The starting design is a nanobody that lies across the β-strands of a PqqD family protein from Nocardia, meeting it with all three CDRs and part of the framework.

Target: MTTSMVDRPKAVAASVKRTGDVWVLVPAGDGEVAVVDELGYEVMQRCDGTRSCAEIARELTAHHGDRPVDGEAVAEFVTRMRATGLLDAA

Starting nanobody: QWQLVESGGGLVQAGGSLRLSCTASGFSVGDPFMGWYRQTAGNEREWVAFIISDDDIFYADSVKGRFTISRDNAKNTVYLQMNSLKPEDTAVYYCAAIDTKTIRTSWGQGTPVTVSS

In silico complex, binder last:
Amino acid sequence: MTTSMVDRPKAVAASVKRTGDVWVLVPAGDGEVAVVDELGYEVMQRCDGTRSCAEIARELTAHHGDRPVDGEAVAEFVTRMRATGLLDAA
Amino acid sequence: QWQLVESGGGLVQAGGSLRLSCTASGFSVGDPFMGWYRQTAGNEREWVAFIISDDDIFYADSVKGRFTISRDNAKNTVYLQMNSLKPEDTAVYYCAAIDTKTIRTSWGQGTPVTVSS
Repeated sequence: MTTSMVDRPKAVAASVKRTGDVWVLVPAGDGEVAVVDELGYEVMQRCDGTRSCAEIARELTAHHGDRPVDGEAVAEFVTRMRATGLLDAA
Repeated sequence: QWQLVESGGGLVQAGGSLRLSCTASGFSVGDPFMGWYRQTAGNEREWVAFIISDDDIFYADSVKGRFTISRDNAKNTVYLQMNSLKPEDTAVYYCAAIDTKTIRTSWGQGTPVTVSS
């Protein structure tokens, strides 16, 4: 299963804890505990059902000045996070 | 990657208790985040309990108040104290370790728990 760059992912309810350089995401219901880096966390923050993966990548590219964020990488991340149950299914 | 060895599973009557342990060792360095999942036949694994630090412990709703996770930091060992066991707790219990630098999860081979009526 692949996530289209036009999908608009939405995060499920989860507890969020930053520890050191990583973020721990614990789903409120069923799902898996996930650990992401700061960029992954920033993607999750923008998964509100109103932004496509392409739009998220453009926003993060504009926000970060040192390297572009790849829309395909966002889509791959969204696919992985959907498999853990931390994003709603497409 | 961590190698994980679980122990402590078995057969117990409803209302009884078991204590699972999991020791992490192997080819990785650092202090992983550790926890427990469980799986019944024909279903996906579900998370049960995770310990990030002494102050950051999480439990699934189905086990809150009955299960307690703890960690011996010196031994890279986590424990799951399971009290007031129910037949619904019957599953294979898997230890998990998340490497905080690579963000990869290592899994144990599982230890079966059967709770009889």

All structures and binding effects described here are computed, not measured. Numbering is sequential along each chain.

The nanobody's F33, I52 and F58 cover target T19, V24 and V26, beside a salt bridge from its D56 to target K17. Its W47 and F50 rest on target V33, whose backbone hydrogen-bonds to framework Y37, while its I98 and I103 meet target V35. Framework E46 lies near a like charge, target D30. Every mutation is in the nanobody, and each mutant is built on and compared with the reference, the best design so far.

## Mutant 1: I52->T + F58->I + T100->P

In CDR2, I52 covers target T19 and V24, and F58 covers target S15 and V26. In CDR3, T100 grazes target V22. The mutant is predicted to bind more weakly. No reliable pose emerges, so reduced nonpolar cover and a proline-constrained loop are only possible causes.

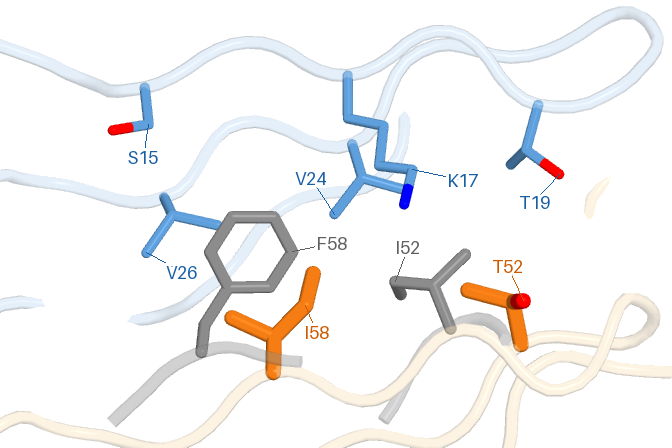
F58->I and I52->T near target S15, T19, V24 and V26, with old side chains gray, new ones orange and target residues blue. The close-ups each come from a single predicted structure, whose polar contacts are dashed; only those that persist from model to model count as bonds in the text.

## Mutant 2: D56->N + F58->Y + T100->I

D56 pairs with target K17, F58 lies on target S15 and V26, and T100 brushes target V22. This combination comes out far behind in the prediction. Its placement is uncertain, though asparagine lacks the charge needed for the salt bridge.

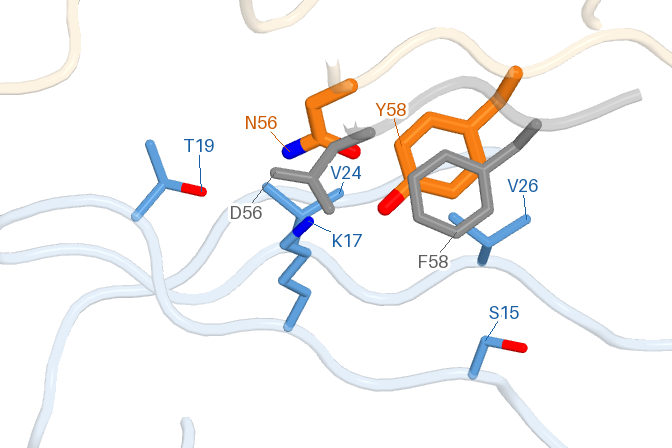
F58->Y and D56->N beside target S15, K17 and V26.

## Mutant 3: F50->L + I98->V + I103->V

F50 sits on target V33, and both isoleucines on target V35. Predicted binding is much weaker, with no dependable pose. All three side chains shrink, which plausibly leaves these two valines poorly covered.

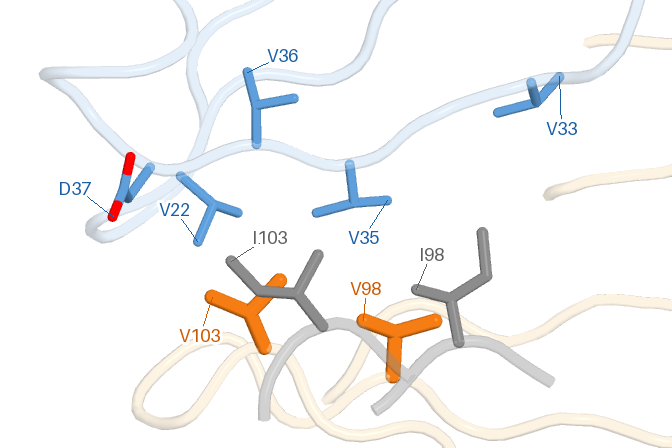
I103->V and I98->V around target V33 and V35.

## Mutant 4: D56->S + F58->Q + I98->L

The original residues meet target K17, the S15 and V26 patch, and V35, respectively. The set is predicted to be severely damaging. The nanobody cannot be placed reliably, but losing both a charge pair and an aromatic ring from CDR2 may be responsible.

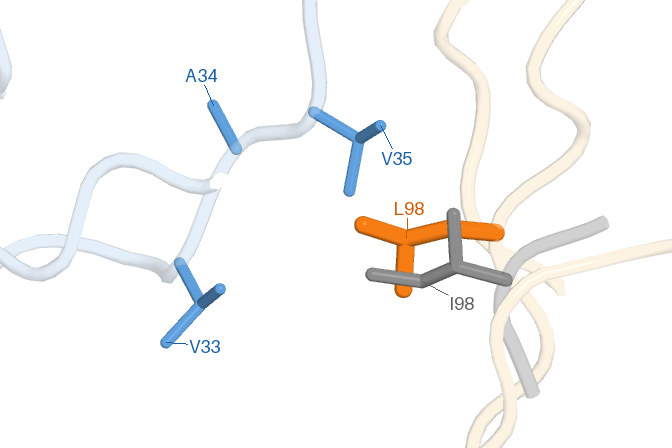
I98->L beside target V33, A34 and V35.

## Mutant 5: F33->Y + D56->I + F58->Y

F33 in CDR1 spans target T19, V24 and V35, while D56 and F58 engage target K17, S15 and V26. The mutant falls far behind in the prediction and has no trustworthy pose. Burying a hydroxyl among valines could be costly, as could removing the salt bridge.

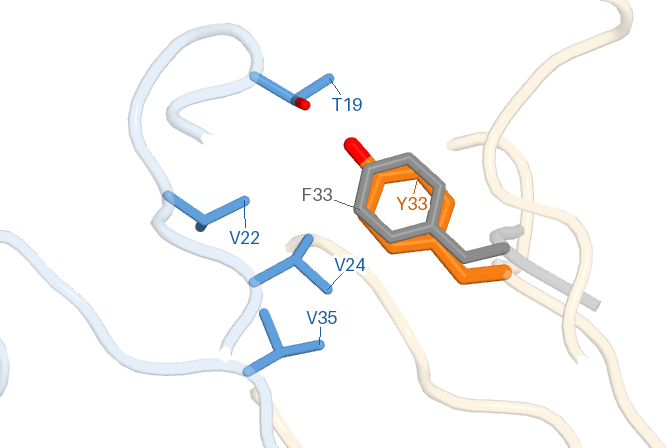
F33->Y among target T19, V22, V24 and V35.

## Mutant 6: I52->L + D56->G + F58->S

These three CDR2 residues together cover target S15, K17, T19, V24 and V26. The mutant is predicted to bind far more weakly. Its geometry is unresolved, but glycine and serine probably leave too little surface to maintain this part of the interface.

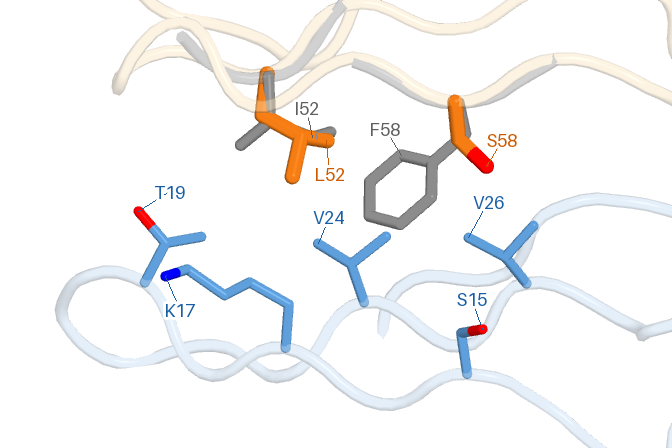
F58->S and I52->L, overlaid on the reference pose, near target S15, T19, V24 and V26.

## Mutant 7: F33->Y + F50->M + F58->L

The three phenylalanines lie over a nonpolar patch formed by target V24, V26, V33 and V35. The modelled interface deteriorates sharply, leaving no clear pose. Methionine and leucine may cover the valines less well than broad, rigid rings, and the added hydroxyl is again a suspect.

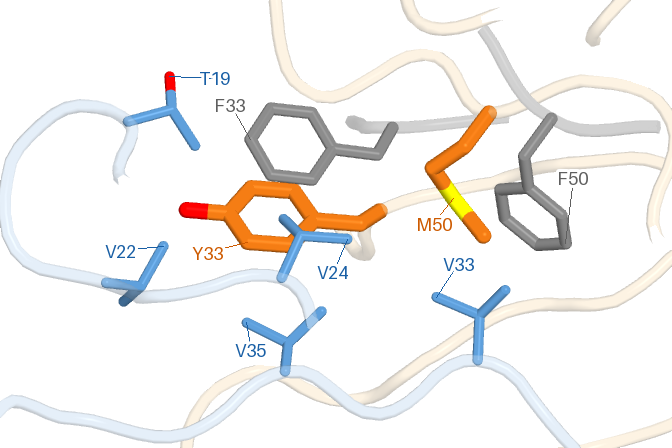
F33->Y and F50->M over target V24, V33 and V35.

## Mutant 8: F33->T + I98->M + T100->L

F33 contacts target T19, V24 and V35, I98 shares that last valine, and T100 skims target V22. The mutant comes out behind in the prediction. Without a reliable structure, a gap left by the small threonine remains a conjecture.

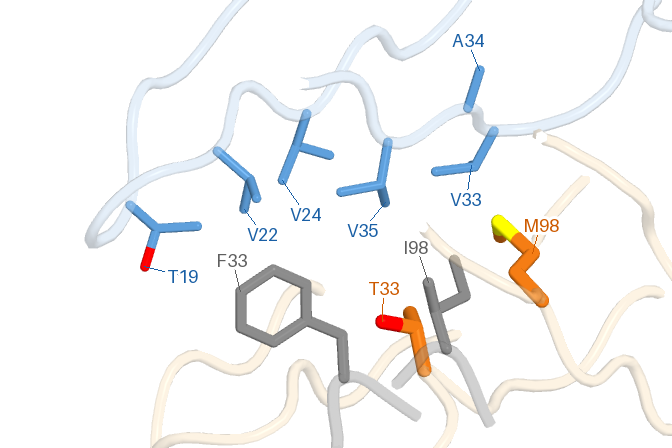
I98->M and F33->T near target T19, V24 and V35.

## Mutant 9: F33->L + D56->E + F58->Y

F33 bridges target T19, V24 and V35, D56 pairs with target K17, and F58 rests on target S15 and V26. The mutations are predicted to be tolerated, with no clear gain, so the starting design remains the reference. Y58 preserves the ring's contacts, E56 touches target K17 without a salt bridge, and L33 only just reaches target V24 and V35. The salt bridge thus appears dispensable, and Y58 alone is unlikely to explain mutants 2 and 5.

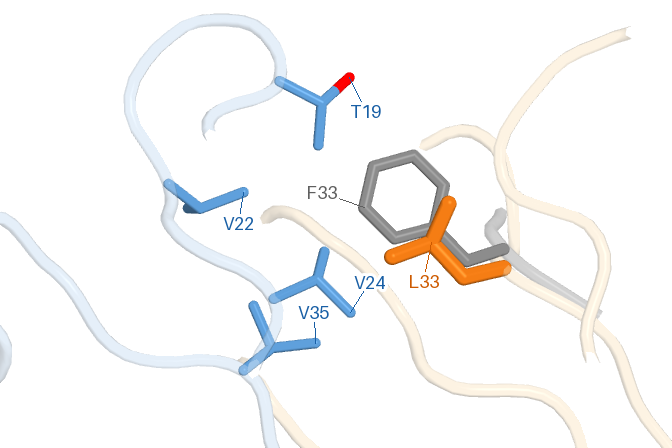
F33->L facing target T19, V24 and V35.

## Mutant 10: I98->L + T100->S + I103->K

Within CDR3, both isoleucines touch only target V35, and T100 lightly meets target V22. This mutant is predicted to bind much more tightly and becomes the reference. L98 now extends over target V33, A34 and V35, and K103 runs along target V35, V36 and D37. S100 stays peripheral, and I52 gains contact with target K17.

Wider coverage of the strand is the likely benefit, although no single mutation can take the credit. Unlike the residues they replace, all three are unbranched at the β-carbon, which may help the loop settle. Lysine's charge may suit the nearby target D37, but no salt bridge is seen.

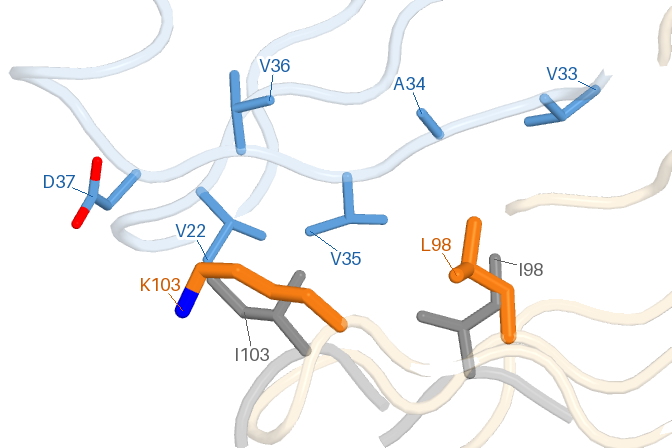
I103->K and I98->L along target V33 to D37.

## Mutant 11: F33->L + I52->P + K103->Y

In the new reference, F33 and I52 share target V24, and K103 follows target V35 to D37. The combination is predicted to be highly damaging and yields no credible pose. Proline, lacking a backbone NH, may distort CDR2, though the other mutations could contribute.

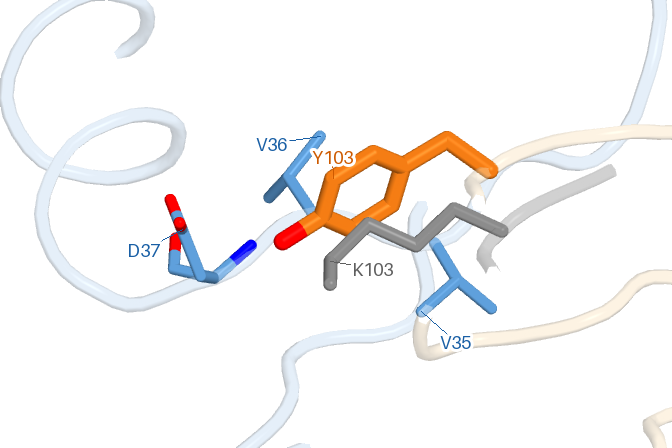
K103->Y, overlaid on the reference pose, beside target V35, V36 and D37.

## Mutant 12: D56->Y + F58->M + K103->Y

D56 and F58 hold target K17, S15 and V26 on one side, and K103 holds target V35 to D37 on the other. The modelled interface deteriorates. The nanobody shifts, with Y103 reaching target F77 and hydrogen-bonding to target D37 and the G40 backbone. Y56 and M58 move onto target V24, while F33 loses target T19 and V24. The new contacts apparently fail to repay the displacement of this central ring.

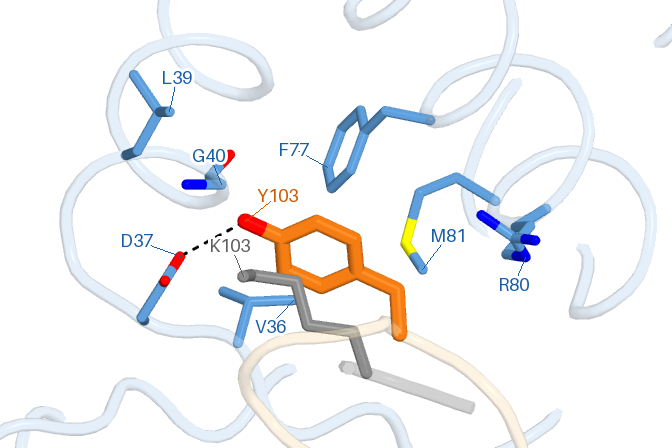
K103->Y near target V36, D37, G40 and F77, with the reference overlaid on the mutant's pose.

## Mutant 13: F58->W + S100->L + T105->D

F58 covers target S15 and V26, S100 grazes target V22 and V35, and T105 has no lasting partner. Binding is predicted to be far weaker. No dependable pose shows why, but crowding by two larger side chains and an added negative charge are both candidates.

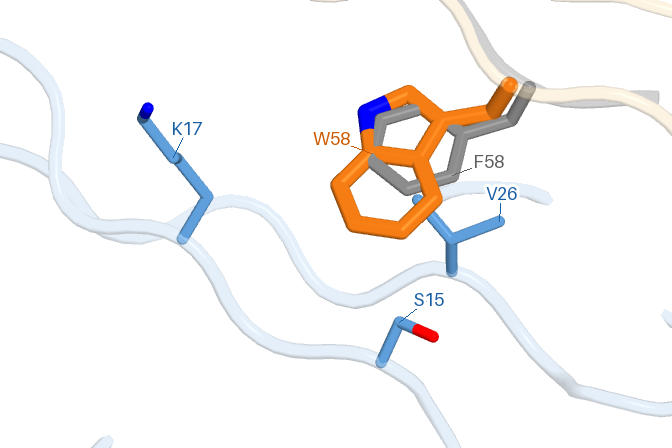
F58->W beside target S15, K17 and V26.

## Mutant 14: P32->A + I52->L + D56->Q

P32 makes no consistent contact, I52 touches target K17 and V24, and D56 forms the salt bridge to that lysine. The mutant comes out ahead in the prediction, and all three mutations pass into the reference. Q56 hydrogen-bonds to the backbone of target R18, and the nanobody's D54 to target T19. L52 keeps target V24, while A32 remains without a steady partner. F58 trades target S15 for K17, and W47 loses its backbone bond to target G29. The new hydrogen bonds plausibly outweigh an exposed salt bridge, although the mutations' separate effects are unknown.

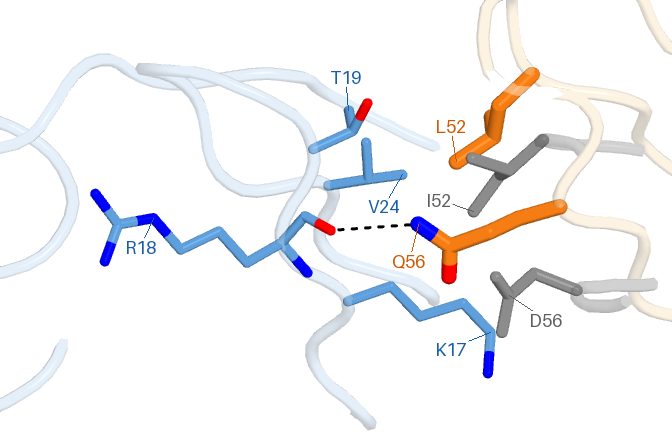
I52->L and D56->Q near target K17, R18, T19 and V24.

## Mutant 15: L52->I + L98->I + S100->T

Three positions revert: L52 on target V24, L98 on target V33 to V35, and S100 at the edge of target V22 and V35. The mutant is predicted to bind more weakly. I98 misses target A34, D54 loses its hydrogen bond, and Q56 switches from target R18 to T19. With K103 still present, this suggests that the shapes of the other side chains also matter.

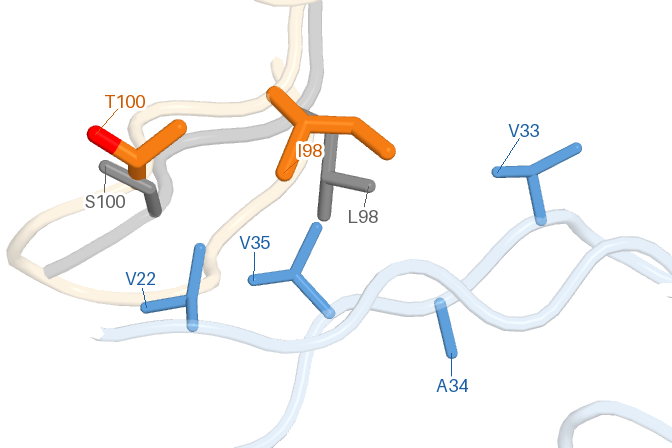
L98->I and S100->T near target V22, V33, A34 and V35.

## Mutant 16: F33->E + L52->I + S100->I

F33 sits among target T19, V22, V24 and V35, with L52 and S100 bordering the same valines. The prediction puts this mutant far behind, without a settled pose. Placing a carboxylate in nonpolar surroundings is the most plausible penalty.

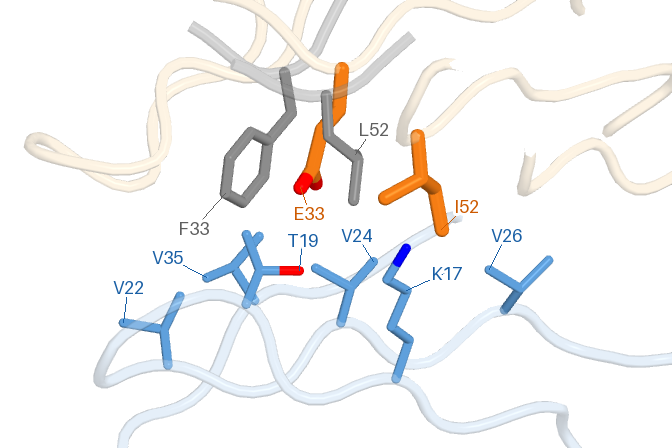
F33->E and L52->I among target T19, V22, V24 and V35.

## Mutant 17: L52->I + D54->N + L98->V

L52 touches target V24, D54 bonds to target T19, and L98 spans target V33 to V35. The modelled interface deteriorates greatly. V98 reaches only target V35, N54 loses steady contact, and Q56 releases the target R18 backbone. Thinner packing and lost hydrogen bonds probably act together.

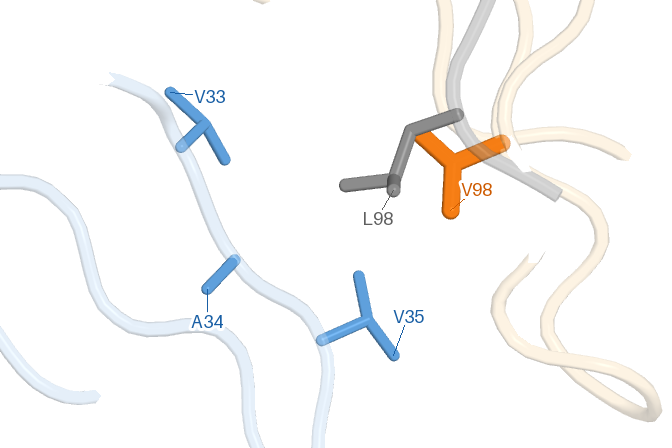
L98->V beside target V33, A34 and V35.

## The resulting design and the target's preferences

The best design is mutant 14, which carries P32->A + I52->L + D56->Q + I98->L + T100->S + I103->K. It is predicted to bind much more tightly than the start, and its interface is modelled with moderate confidence.

Final nanobody: QWQLVESGGGLVQAGGSLRLSCTASGFSVGDAFMGWYRQTAGNEREWVAFILSDDQIFYADSVKGRFTISRDNAKNTVYLQMNSLKPEDTAVYYCAALDSKTKRTSWGQGTPVTVSS

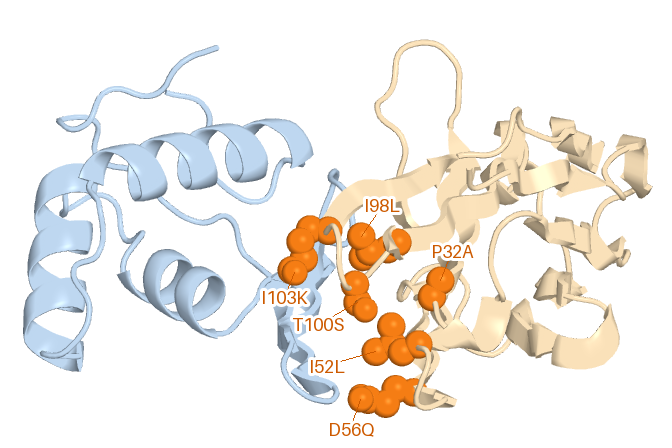
The final complex, with the target pale blue, the nanobody pale orange and mutated side chains as orange spheres.

The predictions favor broad nonpolar cover over target V24, V26, V33 and V35, supplied by the nanobody's aromatic F33, W47, F50 and F58 and by leucines at 52 and 98. In CDR3 they favor a small residue at 100 and a long, flexible lysine at 103. Around this core, they favor hydrogen-bonding side chains: D54 for target T19, and Q56 and Y37 for the backbones of target R18 and V33. A salt bridge to target K17 appears optional.

They disfavor combinations that put a polar or charged residue at 33, remove the rings at 50 or 58, or introduce proline at 52, valine at 98, bulk at 100 or tyrosine at 103. Because the mutations always come in groups, each single-position preference remains an inference.